# Side-chain swaps in a minibinder against an Archaeoglobi ferredoxin domain protein

The target is a (2Fe-2S) ferredoxin domain-containing protein from Archaeoglobi.

Target sequence: MRIGIKYCGGCNESYKREMIEEILKRELKNCQFFYSNNADLIVCISGCKKGCAAEKVSGNFVHFDEWVGEDKVLTKIKAKLSELLRS

Starting binder sequence: SRKEILFKKFKRKYRFEKKQLIYYVNKLKEELKNAKGNKKLQRIIKRDIKDAIRDFYKHYKEDYEKILRA

Predicted structure:
């Protein structure tokens, strides 16, 4: 499974967006990580509620625009990955 | 003063935002090198770099102008 990491250019005022990337790389060791859109799932990580990282994204994606805790980050990603593997 | 406090918060915020922007843009540049022979992927990566930089300056300018009007 190829996972693409997509950031926006601004609004990192409420949390360190890199924490989500670090969690995913630590917990999903059987996945390949990229920063380009050439992936099976795009993880969009915005720093604020403007949600700029999810703009112009097509295809399968999940979007984070706030810190929800490690457990909820993993739950949301694993639910989407399970959905994609069943299709 | 209130404006001085707002400018201090503004400078701290955009110091962090600039570090994140540089990290992300550098990662995209690495993948652009590896996208030789794939013109569609190259165009998307270049667009993403441009958009990230544009978004940073847009938010920077918007926040700065809000402080000037405060």
């Amino acid at each position: 499974m190829r996972i693409g990491i997509k950031y926006c250019g601004g609004c990192n005022e409420s949390y360190k967006r890199e924490m989500i990337e670090e969690i995913l790389k630590r917990e999903l060791k059987n996945c390949q990580f990229f920063y380009s859109n050439n992936a099976d799932l795009i993880v969009c990580i915005s720093g604020c509620k403007k949600g700029c990282a999810a703009e112009k994204v097509s295809g399968n994606f999940v979007h984070f625009d706030e810190w929800v805790g490690e457990d909820k980050v993993l739950t949301k990603i694993k639910a989407k990955l399970s959905e994609l593997l069943r299709s | 003063s209130r404006k001085e406090i707002l400018f201090k918060k503004f400078k701290r915020k955009y110091r962090f935002e600039k570090k994140q922007l540089i990290y992300y843009v550098n990662k995209l540049k690495e993948e652009l090198k590896n996208a030789k022979g794939n013109k569609k992927l190259q165009r998307i990566i270049k667009r993403d770099i441009k958009d990230a930089i544009r978004d940073f300056y847009k938010h920077y300018k918007e926040d700065y102008e809000k402080i000037l009007r405060a």

Every structure and binding effect described here is predicted by computation rather than measured.

## 1. I45V

Suppose I45V is introduced into the starting binder. What happens to its binding?

It is predicted to weaken. I45, in the binder's second helix, rests against target S36, and with valine the complex cannot be modelled reliably. The side chain, one carbon smaller, may fill that space less well. The starting binder remains the reference, meaning the best design so far.

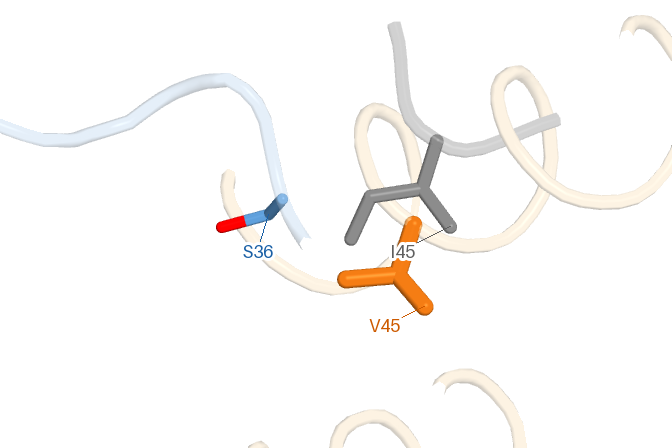
I45V beside target S36, with the old side chain gray, the new one orange and the target blue. In every panel, a dashed line is a polar contact in that particular model; the text goes by what most predictions agree on, which may be fewer bonds.

## 2. R47M

What verdict would you give R47M for binding the target?

Neutral; predicted binding is about flat, and the swap is not kept. R47 in the second helix lies against target K56, whereas methionine finds no lasting partner. Binder H59 gains a hydrogen bond to the backbone of target G9, which may offset the loss.

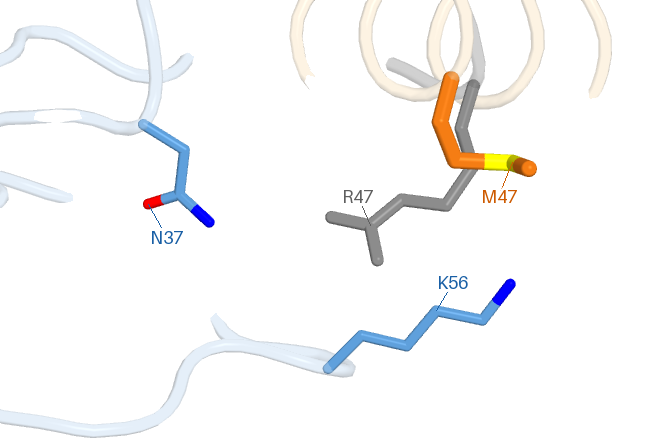
R47M with target N37 and K56.

## 3. Y24I

True or false: relative to the reference, Y24I favors binding?

False; it is predicted to disfavor binding. Y24 in the first helix lies against target K6, Y7 and Y35. Isoleucine leaves the binder's placement uncertain, probably because a compact, branched side chain cannot cover the same surface as a broad ring.

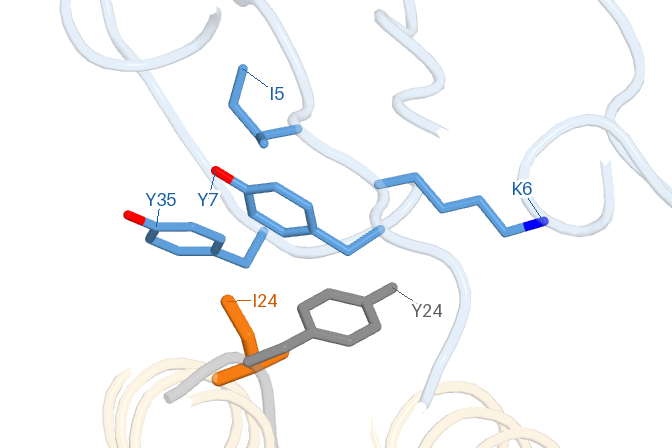
Y24I with target I5, K6, Y7 and Y35.

## 4. Y23W/E31W/I45L/R47E

Suppose the binder takes on Y23W/E31W/I45L/R47E. How does binding respond?

It is expected to weaken, and no dependable arrangement emerges. In the reference, binder Y23 hydrogen-bonds to target E21 and Y35, and binder E31 to target Y35 and S36. Binder I45 and R47 touch target S36 and K56, respectively. Bulky tryptophans could disrupt those first-helix bonds, but no single swap can be blamed.

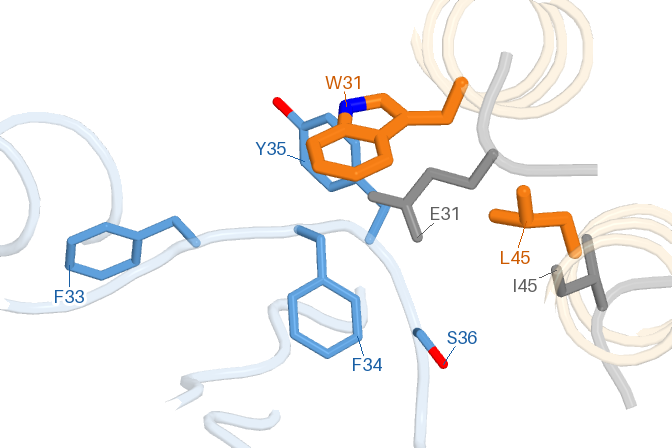
E31W and I45L with target F33, F34, Y35 and S36.

## 5. E17D

What is your verdict on E17D?

Neutral; computed binding hardly moves, so the reference stands. E17 in the first helix forms a salt bridge with target R17. The shorter aspartate loses it, but still touches target C11 and adds hydrogen bonds to target N12. Elsewhere, binder F56 gains a backbone hydrogen bond with target G9, while binder Y24 leaves target K6. The gains and losses seem to cancel.

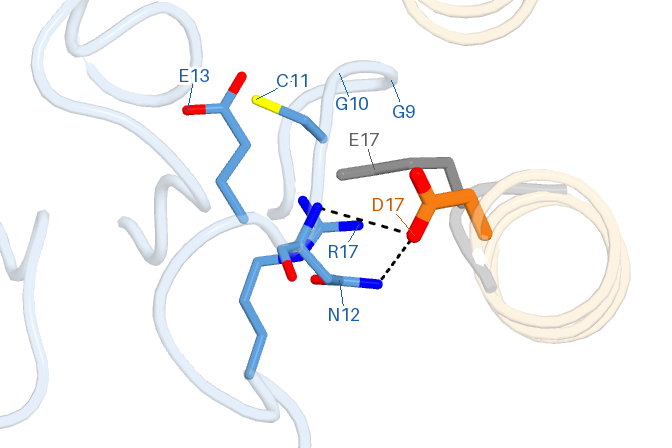
E17D with target G9 through E13 and R17.

## 6. L41F

True or false: L41F improves binding over the reference?

False; predicted binding declines. L41 in the second helix meets N38 in a target loop. With phenylalanine, the binder has no well-defined position, perhaps because the rigid ring is too bulky beside this polar loop.

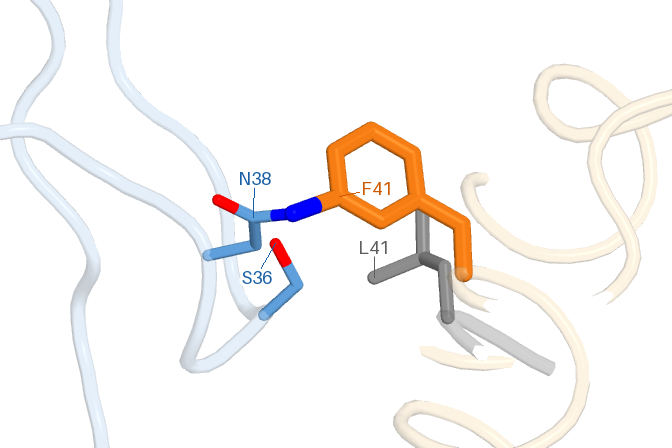
L41F with target S36 and N38.

## 7. E31A/H59Y

Suppose E31A/H59Y is introduced. What becomes of binding?

It is predicted to weaken greatly, leaving the complex's structure in doubt. Alanine cannot make binder E31's side-chain hydrogen bonds to target Y35 and S36. Tyrosine enlarges H59 in the second helix, which nestles against target G10, C11 and K50. Either swap, or both, could be responsible.

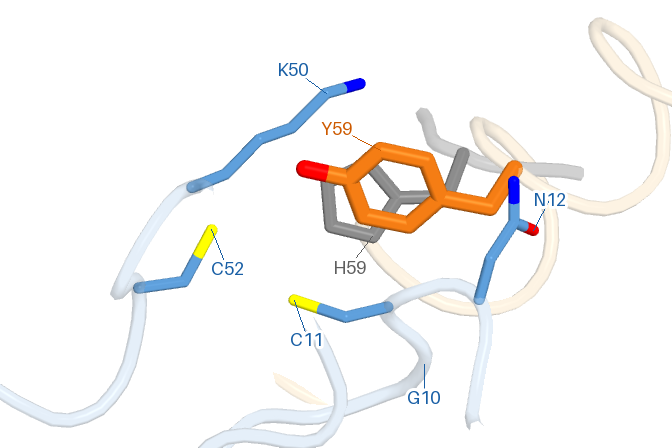
H59Y with target G10, C11, N12, K50 and C52.

## 8. E31R

How would you judge E31R for binding the target?

Strongly unfavorable; predicted binding falls sharply, and the binder cannot be placed reliably. Binder E31 lies along target F34 to S36, hydrogen-bonding to the backbone of Y35 and S36 and to the S36 side chain. Arginine is longer and donates hydrogen bonds where glutamate accepts them, so it probably cannot sustain this network.

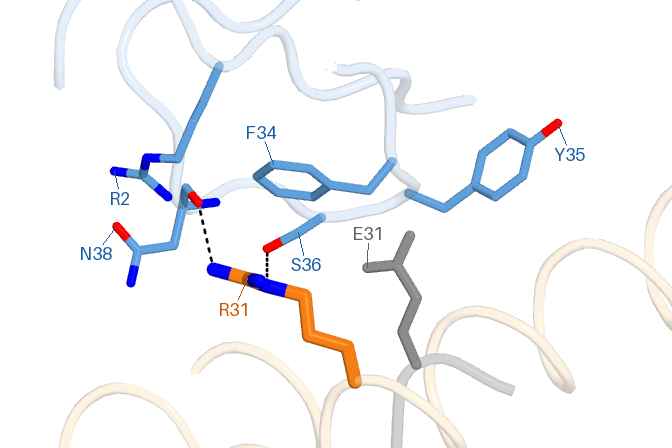
E31R with target R2, F34, Y35, S36 and N38.

## 9. A52S

True or false: compared with the reference, A52S favors binding?

False; it is expected to weaken binding. A52 in the second helix only grazes target G9, yet with serine the docking becomes uncertain. So faint a contact explains little, though serine's lower preference for helices may contribute.

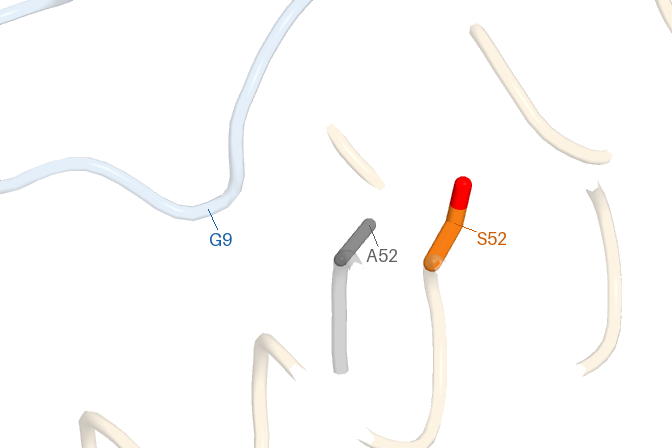
A52S with target G9.

## 10. K9R/K11Y/K13H/Q20L

Suppose K9R/K11Y/K13H/Q20L enters the first helix. What happens to binding?

It is predicted to improve, and this design becomes the reference. Binder Q20 touches target E18, whereas leucine settles against target Y7 and R17, whose ring and long carbon stem suit a nonpolar partner. Binder H13 keeps the lysine's contact with target E13 and adds a hydrogen bond to that residue's backbone.

Binder positions 9 and 11 make no lasting target contact before or after, and binder E62 loses its salt bridge to target K50. The new contacts plausibly help, but the credit belongs to the swaps as a group.

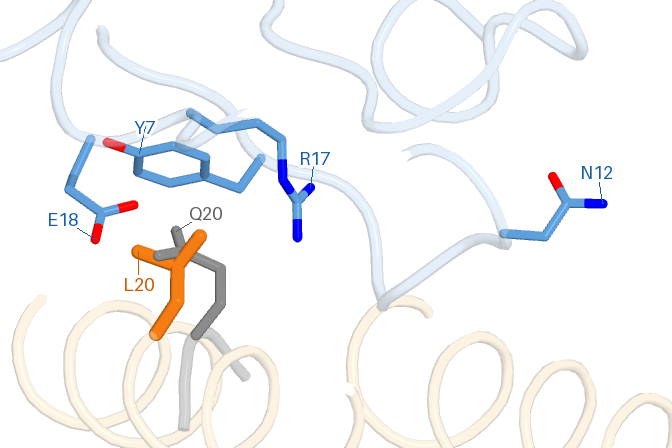
Q20L with target Y7, N12, R17 and E18.

## 11. E17F

What verdict does E17F earn?

Strongly unfavorable; modelled binding drops steeply, with no trustworthy structure for the complex. Phenylalanine removes binder E17's salt bridge to target R17. Aspartate gives up that bridge at little cost in design 5, so the likelier problem is a large nonpolar ring at a site suited to polar contacts.

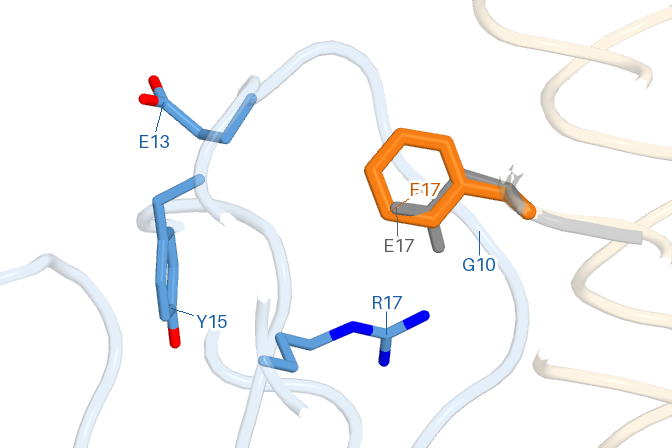
E17F overlaid on the reference's pose, with target G10, E13, Y15 and R17.

## 12. I5R/K18R

True or false: relative to the reference, I5R/K18R favors binding?

True; predicted binding improves, and both swaps join the reference. Neither first-helix position holds a target contact before or after, so the contacts do not explain the gain.

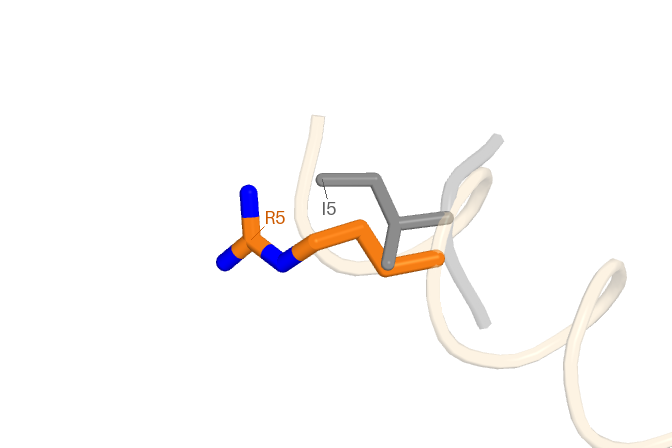
I5R, with no target residue near enough to draw.

## 13. I44L

Suppose I44L is introduced. How does binding change?

It is expected to improve, and the swap is carried forward. In the current reference, I44 in the second helix only brushes target N37, while leucine sits firmly against it. Leucine is the same size but branches farther from the backbone, which may fit this loop better.

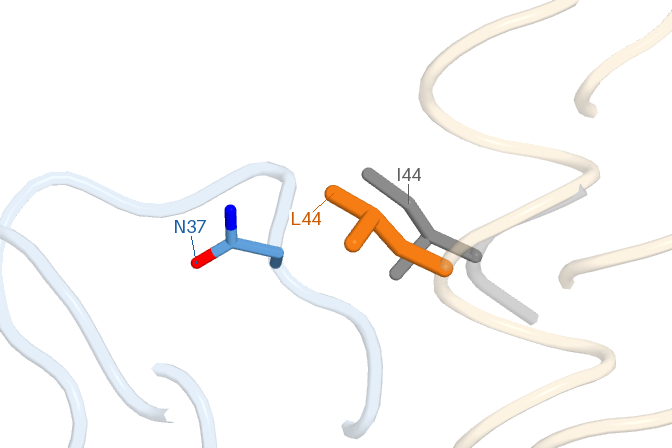
I44L with target N37.

## 14. K27L/L28Q

What verdict would you give K27L/L28Q?

Strongly unfavorable; predicted binding goes far down, and the binder's position becomes unclear. K27 and L28 in the first helix both lean on target Y35. Trading lysine's long stem for a branched chain while making its neighbor polar may spoil the ring's seat, though the two effects cannot be separated.

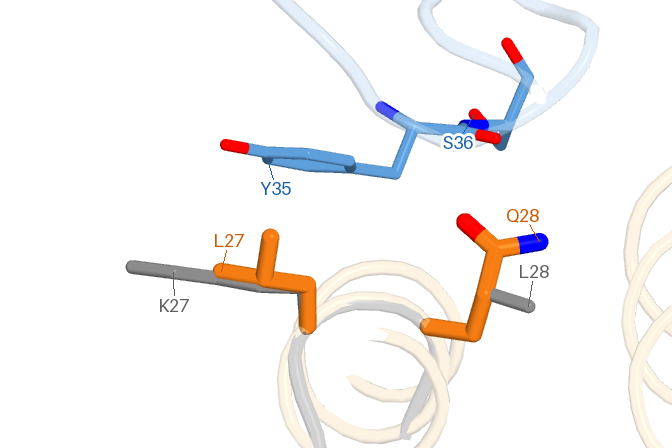
K27L/L28Q overlaid on the reference's pose, with target Y35 and S36.

## 15. D48S

True or false: D48S strengthens binding relative to the reference?

False; it is predicted to weaken binding greatly. D48 in the second helix just reaches target K6, and serine has no persistent contact. Binder E31, L44 and R47 also lose their packing against target S36, N37 and K56, respectively. The aspartate may help align this region, perhaps through attraction to the target's K6.

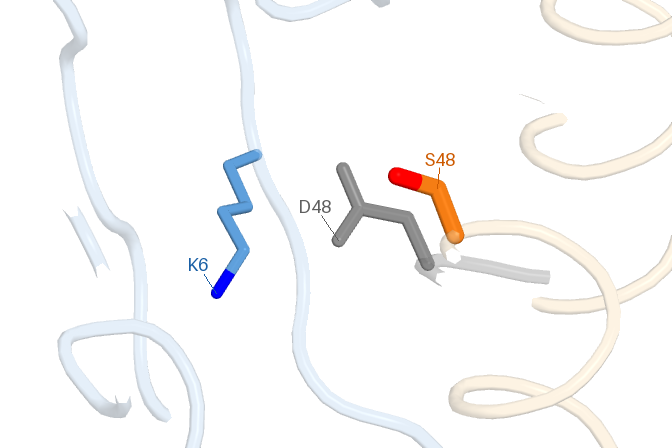
D48S with target K6.

## 16. I53N

Suppose the binder receives I53N. What happens to its binding?

It is predicted to improve, giving a new reference. Neither side chain at this second-helix position steadily touches the target. Elsewhere, binder H13 gains a hydrogen bond to the backbone of target C11 as binder Y60 loses one. Binder Y14 also comes to rest on target N12 and hydrogen-bonds to its backbone. The benefit appears indirect, possibly through a shift between the helices.

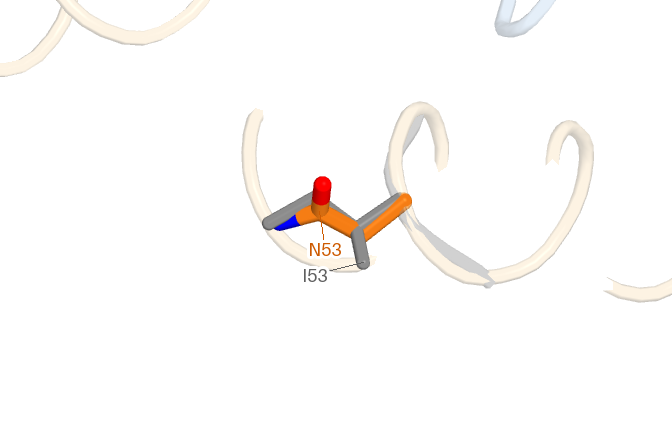
I53N, with no target residue near enough to draw.

## 17. D51E

What is your verdict on D51E?

Unfavorable; computed binding goes down, so the reference stands. Both acids at this second-helix position form a salt bridge with target K56. With glutamate, binder R47 loses its contact with that lysine, and binder D55 no longer sits near the like charge of target E55. The longer side chain may disturb the local fit more than the eased repulsion helps.

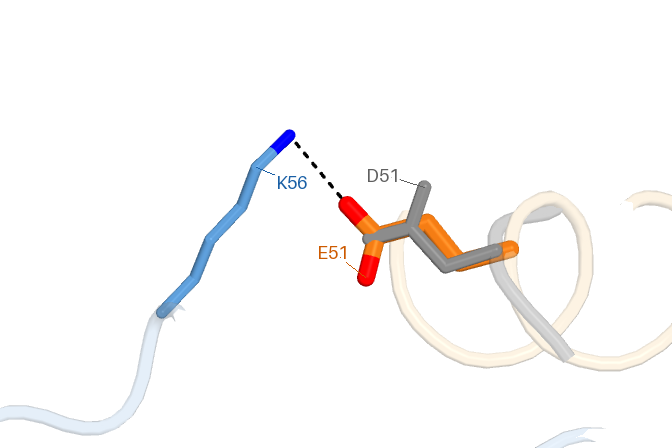
D51E with target K56.

## What does this target want from a binder?

The best is design 16, predicted to bind far better than the start. It carries I5R/K9R/K11Y/K13H/K18R/Q20L/I44L/I53N.

Final binder sequence: SRKERLFKRFYRHYRFERKLLIYYVNKLKEELKNAKGNKKLQRLIKRDIKDANRDFYKHYKEDYEKILRA

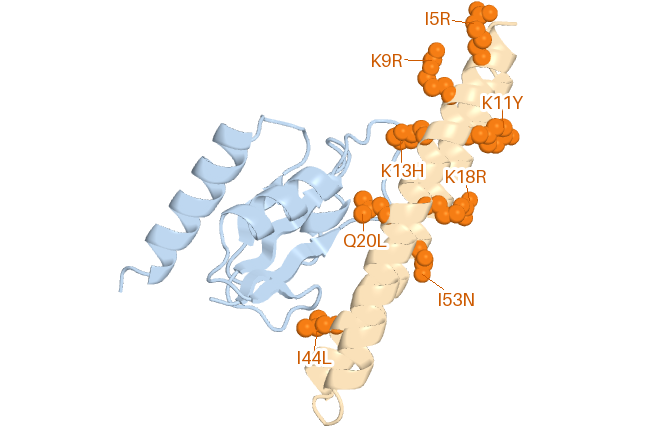
The whole final complex, with the target pale blue, the binder pale orange and side chains that differ from the start as orange spheres.

In the binder's first helix, the predictions favor covering target Y7 and Y35 with an aromatic Y24, nonpolar L20 and L28, and the long stem of K27. Polar contacts flank this patch: binder E31 hydrogen-bonds to target Y35 and S36, and binder Y23 to target E21 and Y35. Binder position 17 suits an acid of either length.

Along the target's G9 to S14 loop, the favored design supplies hydrogen bonds to the backbone from binder H13, Y14, H59 and D63, with binder F56 resting on target G9. Against target S36 to N38, the predictions prefer aliphatic side chains of particular shapes: binder L41, L44 and I45. They also favor short acids at binder positions 48 and 51, near target K6 and K56. Positions without direct contacts matter too, as I53N and the I5R/K18R pair show.

The predictions argue against arginine at binder position 31, phenylalanine at 17 or 41, isoleucine at 24, valine at 45, serine at 48 or 52, glutamate at 51, and the K27L/L28Q pair.